Mutating a nanobody against Emticicia ferredoxin

Target, ferredoxin from Emticicia: MIPQKYQACIDACADCIVACKDASTEDLKEDDIEMMARSIKLDHDCAAVCILAMQSMASDSELVKQICKLCVEVCTICAEECDKYDYMEQCKICSEACRKCAIECAKM

Starting nanobody and first template, numbered sequentially: EVQLVESGGGLVQPGGSLRLSCAASGGTSSSYIIGWFRQAPGKEREFVAAIITSGDITAYADSVKGRFTISADNSKNTAYLQMNSLKPEDTAVYYCAKYDRTGWTDWGQGTLVTVSS

Predicted complex (target, then binder):
């Protein structure tokens, strides 16, 4: 049974994964892909780390705290990059999801 | 190096309110998380609330949701914890802390909140 203390963080990670994958996909449709390159790369990094965090919480891994610290860092960096493009809906949503994920992971 | 100074603790009756302040100084500017923890005598320190300094994104412990509100004033580098509907179980030393790349590593000295009739 997954510990109740992880549930909010797992939910935030799941939302963050979806938002980051949507943002990277929508960003590739922009005419100026070079402008979006860093954001796209960070979206992928953030999604990957959030997946790892969810897995570690679901298994009550000995490494939850360390993995969640990395998750806080990558989600923060990703959110800051997405903020540069907050006039784009996918980037705004991604930034908010990443920040919610970061603060929930910081609880761990 | 970041220094954190808490204030606003005191004695209050059940059902009352207090507002804690956490003033931050020093350190390198970057997006970071400020939070509040509390420790009752003989118990482990527990998370209370946190806020990201660049916005209004917050997280709360289940035991305080709906009663406590965390906020930030970036112009003053200060975070606030508004505590309403206080209960004797809220009695603790309240610490503010800053989350950096290695975790919750910068801590204040603490401010005592006593809720007693």
């Amino acid at each position: 049974m997954i510990p109740q203390k992880y549930q909010a963080c797992i939910d935030a990670c799941a939302d963050c994964i979806v938002a980051c994958k949507d943002a990277s996909t929508e960003d590739l449709k922009e005419d100026d892909i070079e402008m979006m390159a860093r954001s796209i790369k960070l979206d992928h990094d953030c999604a990957a780390v959030c997946i790892l965090a969810m897995q570690s919480m679901a298994s009550d891994s000995e490494l939850v705290k360390q993995i969640c610290k990395l998750c806080v860092e990558v989600c923060t960096i990703c959110a800051e990059e997405c903020d540069k493009y907050d006039y784009m809906e996918q980037c705004k949503i991604c930034s908010e999801a990443c920040r919610k994920c970061a603060i929930e992971c910081a609880k761990m | 190096e970041v220094q954190l100074v808490e204030s606003g603790g005191g004695l209050v009756q059940p059902g009352g309110s207090l507002r804690l302040s956490c003033a931050a100084s020093g350190g390198t500017s970057s997006s970071y998380i400020i939070g509040w923890f509390r420790q009752a005598p003989g118990k482990e320190r527990e998370f209370v609330a946190a806020i990201i300094t660049s916005g209004d994104i917050t997280a709360y412990a289940d035991s305080v949701k709906g009663r406590f509100t965390i906020s930030a004033d970036n112009s003053k580098n200060t975070a606030y914890l508004q505590m309403n509907s206080l209960k004797p179980e809220d009695t603790a030393v309240y610490y503010c802390a800053k989350y950096d790349r290695t975790g919750w590593t910068d801590w204040g000295q603490g401010t005592l909140v006593t809720v007693s009739s």

All structures and binding effects here are computed rather than measured, and may be mistaken.

1. Problem: Binder Y99 rests against target V72 and A106, and binder G103 grazes target K69. What would you expect from Y99F with G103S? Solution: Expect weaker binding, likely. F99 keeps the same partners, but S103 has no lasting contact. Binder T102 loses its backbone hydrogen bond to target K69, and binder R101 moves its salt bridge from target E73 to E80. Either mutation may have shifted the CDR3 loop. The template stays.

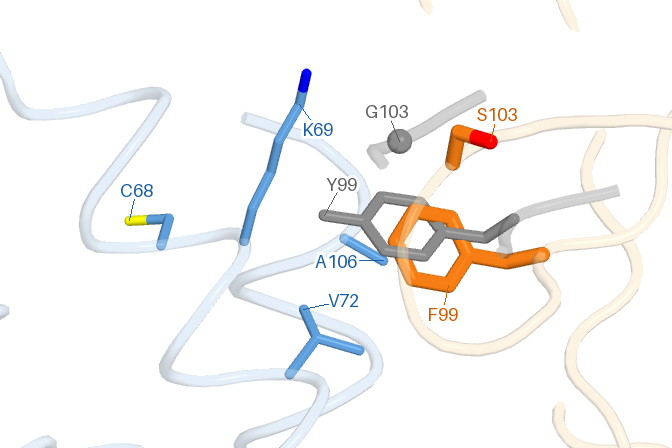
Y99F and G103S near target K69, V72 and A106, with old side chains gray, new ones orange and target residues blue. Dashes in these pictures mark polar contacts in a single prediction; the text counts only contacts that most of the models share.

2. Problem: Binder I33 lies against target I103, and binder S54 brushes target R99. Can you work out how I33L with S54A affects recognition? Solution: Predicted recognition looks essentially the same, and neither mutation is kept. L33 still meets target I103, and A54 settles against target R99. Leucine probably supplies much the same hydrophobic surface as isoleucine.

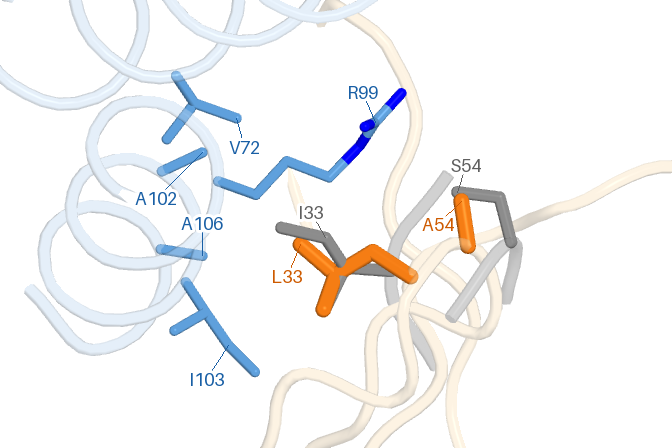
I33L and S54A near target V72, R99 and I103.

3. Problem: Binder S31 grazes target R99, while binder I33 and, faintly, I51 touch target I103. Is the variant with S31D, I33F and I51W a worse binder than the template? Solution: Yes, it is predicted to bind far worse. F33 spreads over target V72, A102, I103 and A106, while D31 and W51 make no stable contact. Binder S54 gains a hydrogen bond to target R99, but binder I57 and T58 let go of target K100. The added bulk may displace CDR2.

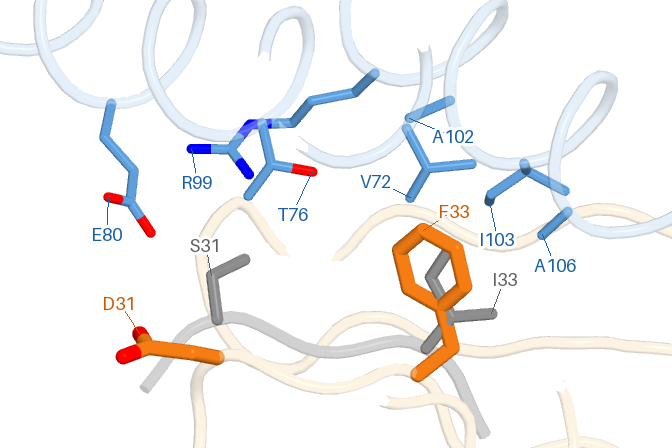
I33F and S31D near target V72, R99, A102, I103 and A106.

4. Problem: Binder A50 and, faintly, I51 touch target I103. Binder S54 brushes target R99, and binder I57 lies along target R99 and K100. What would you expect from A50M, I51T, S54F and I57D? Solution: Expect much weaker binding. The variant cannot be placed reliably on the target, so no contacts explain the loss. Crowding by methionine at the small A50 site is one possibility.

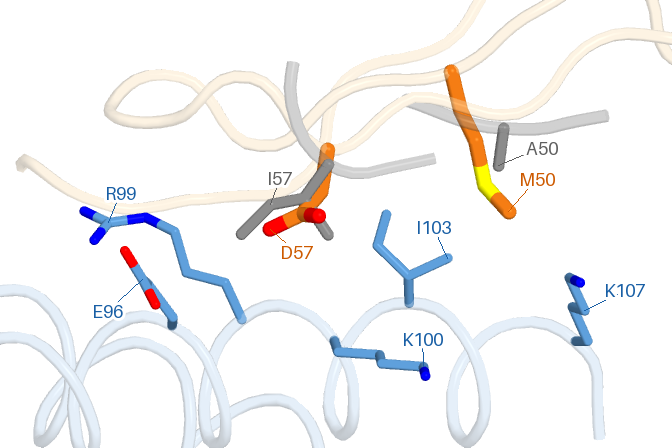
I57D and A50M with target R99, K100 and I103.

5. Problem: Return to binder Y99, on target V72 and A106, and binder G103, just reaching target K69. How might Y99F with G103Y affect recognition? Solution: Predicted recognition suffers greatly. F99 holds its contacts, and Y103 both leans on and hydrogen-bonds to target K69. Yet binder T102 again loses its bond to that lysine, and binder R101 again trades target E73 for E80. The new contacts apparently cannot pay for a rearranged loop.

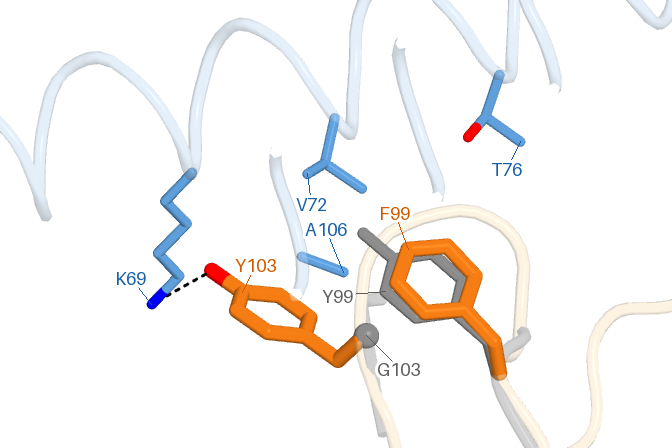
Y99F and G103Y near target K69, V72 and A106, with the old binder laid onto the new pose.

6. Problem: Binder A50 sits against target I103, while binder W104 covers target A106 and hydrogen-bonds to its backbone. Is the binder worse after A50V and W104L? Solution: Yes, modelled binding is far worse, with no dependable arrangement of the complex. A leucine side chain cannot donate tryptophan's hydrogen bond, and valine may crowd its site, but the two effects cannot be separated.

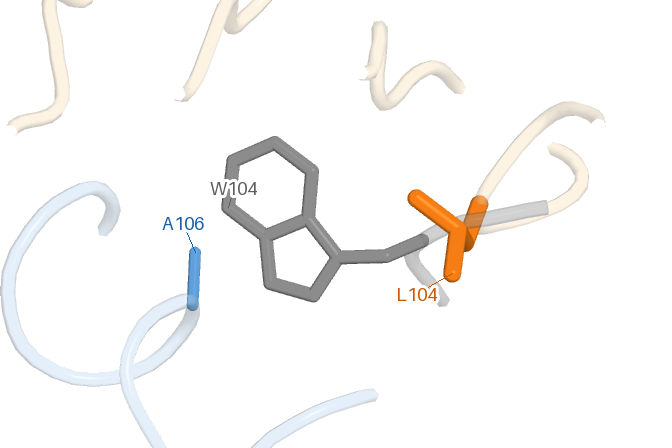
W104L beside target A106, with the variant laid onto the earlier design's pose.

7. Problem: Binder I57 contacts target R99 and K100, and binder A59 contacts target I103. What would you expect if I57N and A59W were applied? Solution: Expect much weaker binding, likely. How this variant sits on the target is uncertain. Tryptophan may be too large for an alanine's place, and asparagine offers less nonpolar surface than isoleucine.

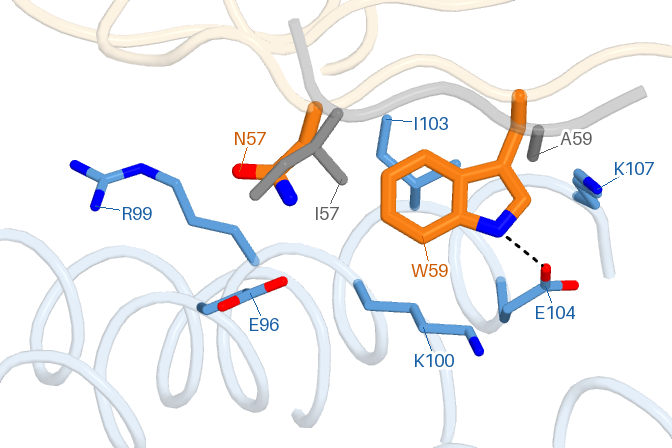
A59W and I57N with target R99, K100, I103 and K107.

8. Problem: Binder G55 has no lasting target contact, and binder Y99 rests on target V72 and A106. What do G55S and Y99W do to recognition? Solution: Predicted recognition improves, and this variant becomes the template. W99 keeps both partners and adds target K69, while S55 just brushes target R99. The larger ring plausibly covers more of the helical surface, including the lysine's hydrocarbon stem, though the serine may contribute.

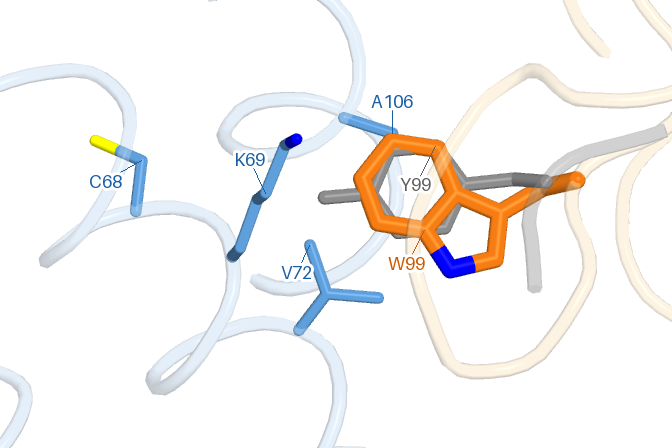
Y99W near target K69, V72 and A106.

9. Problem: Binder I52 spans target R99 and I103, which binder S55 and I51 respectively graze. Binder R101 forms a salt bridge with target E73. Do I51M, I52L, S55G and R101H make a worse binder than the template? Solution: Yes, it is predicted to bind worse. M51 stays marginal, L52 loses target I103, and G55 drops out of contact. H101 touches and hydrogen-bonds to target E73 without a salt bridge. Thinner coverage of target I103 may be part of the cost.

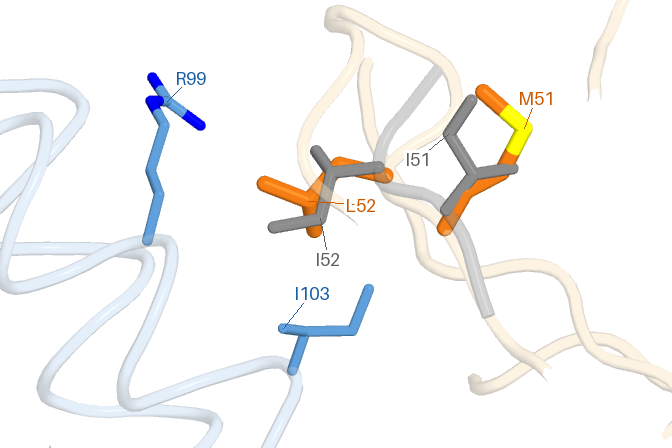
I52L and I51M near target R99 and I103.

10. Problem: In the template, I57 lies against target E96, R99 and K100. Binder R101 pairs with target E73, and binder T102 has a backbone hydrogen bond to target K69. What would you expect from I57T, R101N and T102F? Solution: Expect stronger binding, probably, and all three mutations enter the template. T57 retains target R99 and K100, while N101 scarcely reaches target E73. F102 lies across target K69, L70 and E73, and that glutamate now takes hydrogen bonds from binder W99 and the F102 backbone. The aromatic packing and new bonds may outweigh the lost salt bridge.

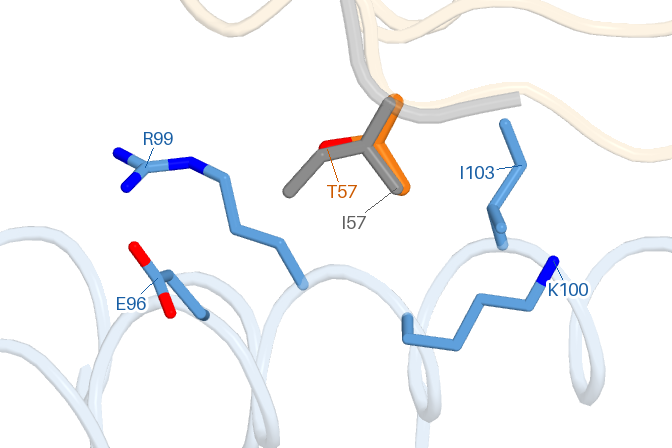
I57T near target E96, R99 and K100.

11. Problem: Binder I34, D56, D100 and T105 make no stable contact with the target. How might I34L, D56G, D100E and T105S affect recognition? Solution: Computed recognition improves, and the template takes on all four. The new residues make no stable contact either, so contacts do not explain the gain. An indirect effect on loop shape or charge is possible.

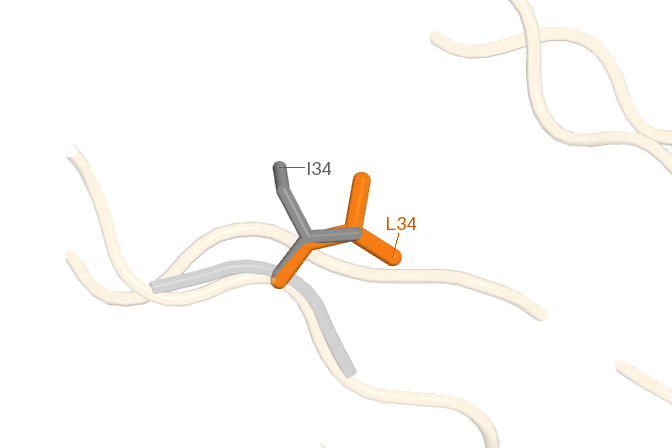
I34L, with no target residue close enough to draw.

12. Problem: Binder I33 meets target I103, and binder F102 covers target K69, L70 and E73. Is the binder worse after I33R and F102L? Solution: Yes, it is predicted to bind far worse, with no trustworthy placement. Burying arginine's charge against a hydrophobic residue is probably costly, and leucine lacks phenylalanine's broad face. Either could be responsible.

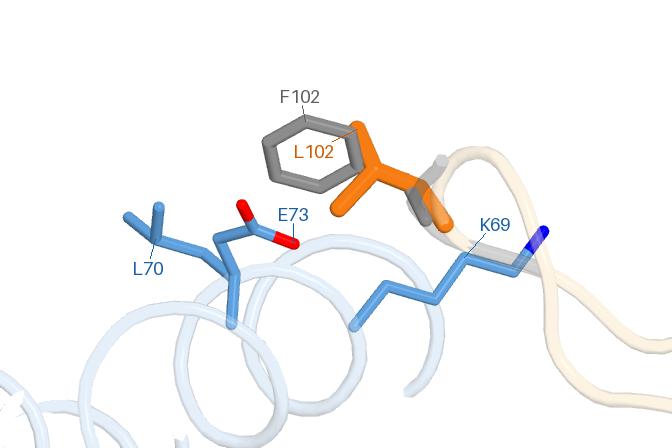
F102L with target K69, L70 and E73.

13. Problem: Binder A59 and, faintly, I51 touch target I103, while binder N101 grazes target E73. What would you expect from I51T, A59V and N101E? Solution: Expect weaker binding, likely. V59 reaches target E104 and K107 as well as I103, while T51 and E101 stay marginal. Valine may fit too tightly, or the new glutamate may repel target E73.

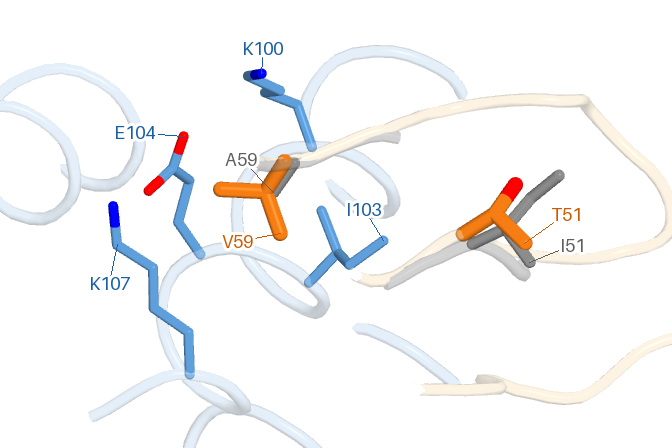
A59V and I51T near target I103, E104 and K107.

14. Problem: Binder I33 and A50 both meet target I103. Binder F102 covers target K69, L70 and E73, and binder W104 holds target A106. How do I33S, A50S, F102M and W104F affect recognition? Solution: Predicted recognition suffers greatly, and the bound geometry is unresolved. The serines put polar groups at a hydrophobic site, methionine replaces a flat ring, and phenylalanine has no side-chain hydrogen-bond donor. Any of these could matter.

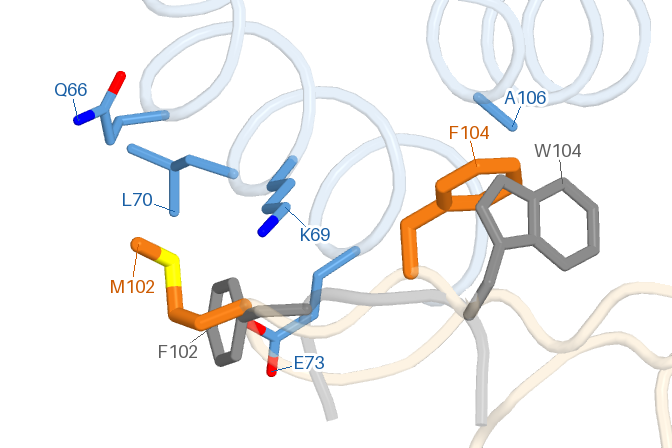
F102M and W104F with target K69, L70, E73 and A106.

15. Problem: Binder G103 now has no lasting contact, and binder W104 rests on target A106 and bonds to its backbone. Is the binder worse after G103A and W104Y? Solution: No, it is predicted to bind about the same, and the template stays. A103 remains out of contact, while Y104 keeps both the packing and the hydrogen bond. An aromatic ring carrying a donor seems to be enough here.

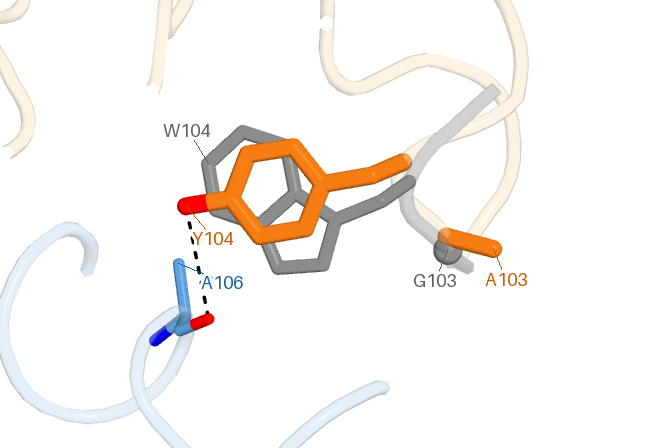
W104Y and G103A near target A106.

16. Problem: Binder G56 has no stable contact, and binder T57 meets target R99 and K100. Binder W99 and F102 together cover target K69, L70, V72 and A106, and both bond to target E73. What would you expect from G56D, T57I, W99H and F102N? Solution: Expect much weaker binding. D56 stays clear and I57 keeps the same partners, but H99 holds only target V72 and A106, and N102 merely grazes target K69. Losing aromatic coverage and both bonds to the glutamate is the likeliest cause.

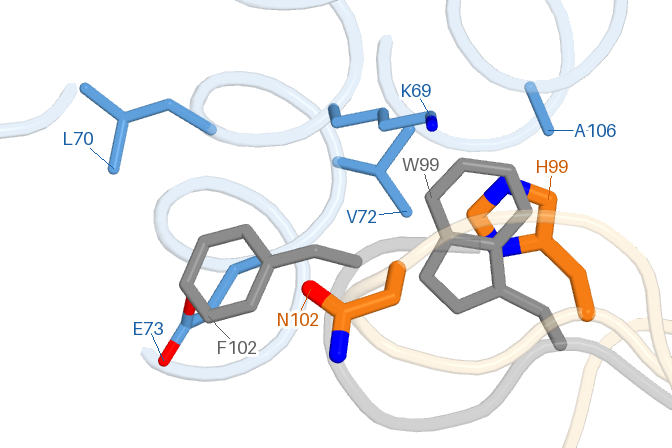
W99H and F102N near target K69, L70, V72, E73 and A106.

17. Problem: Binder I33 touches target I103, and binder I52 spans target R99 and I103. Binder W99 covers target K69, V72 and A106 and bonds to target E73. Can you work out how I33L, I52D and W99N affect recognition? Solution: Predicted recognition suffers. L33 keeps its contact, and D52 trades its packing for a salt bridge with target R99. Binder S31 and S54 gain hydrogen bonds to that arginine, and the binder N101 backbone gains one to target E73. N99, however, only skims target V72, E73 and A106. The polar gains apparently fail to replace the lost packing.

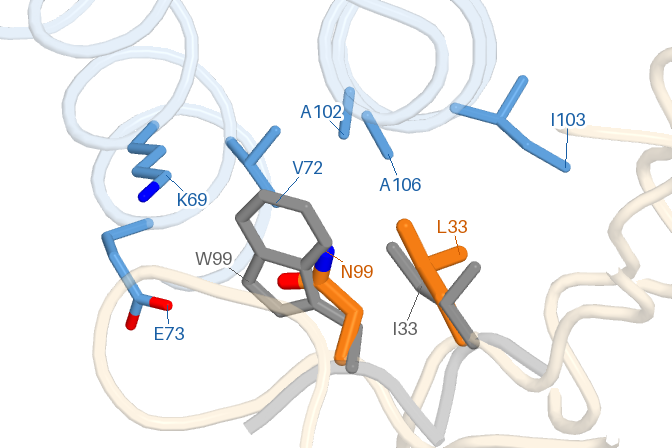
W99N and I33L near target V72, E73, I103 and A106.

The best design is variant 11, which carries I34L, G55S, D56G, I57T, Y99W, D100E, R101N, T102F and T105S. It is predicted to bind far better than the start, with a confidently modelled interface.

Final sequence: EVQLVESGGGLVQPGGSLRLSCAASGGTSSSYILGWFRQAPGKEREFVAAIITSSGTTAYADSVKGRFTISADNSKNTAYLQMNSLKPEDTAVYYCAKWENFGWSDWGQGTLVTVSS

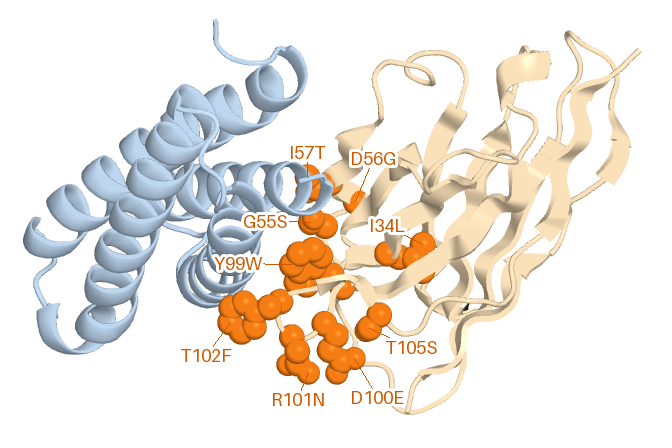
The whole final complex, with the target pale blue, the binder pale orange and side chains that differ from the start as orange spheres.

The predictions favor a binder that covers this target's helices with nonpolar surface and a few well-placed hydrogen bonds. In CDR3 that means large aromatics. Binder W99 lies over target K69, V72 and A106, binder F102 lies over target K69, L70 and E73, and both bond to the glutamate. Binder position 104 suits tryptophan or tyrosine, either of which can bond to the target A106 backbone.

Around target I103, the predictions favor aliphatic side chains: isoleucine or leucine at binder position 33, isoleucine at 52, and alanine at 50 and 59. At the edge, binder T57 rests on target R99 and K100, the binder T58 backbone bonds to target K100, and framework residue F47 of the binder meets target K107.

Because the mutations come in groups, each preference is an inference. On that footing, the predictions argue against bulky or charged side chains around target I103, against replacing binder W99 or F102 with smaller or nonaromatic residues, and against giving up packing for extra polar contacts.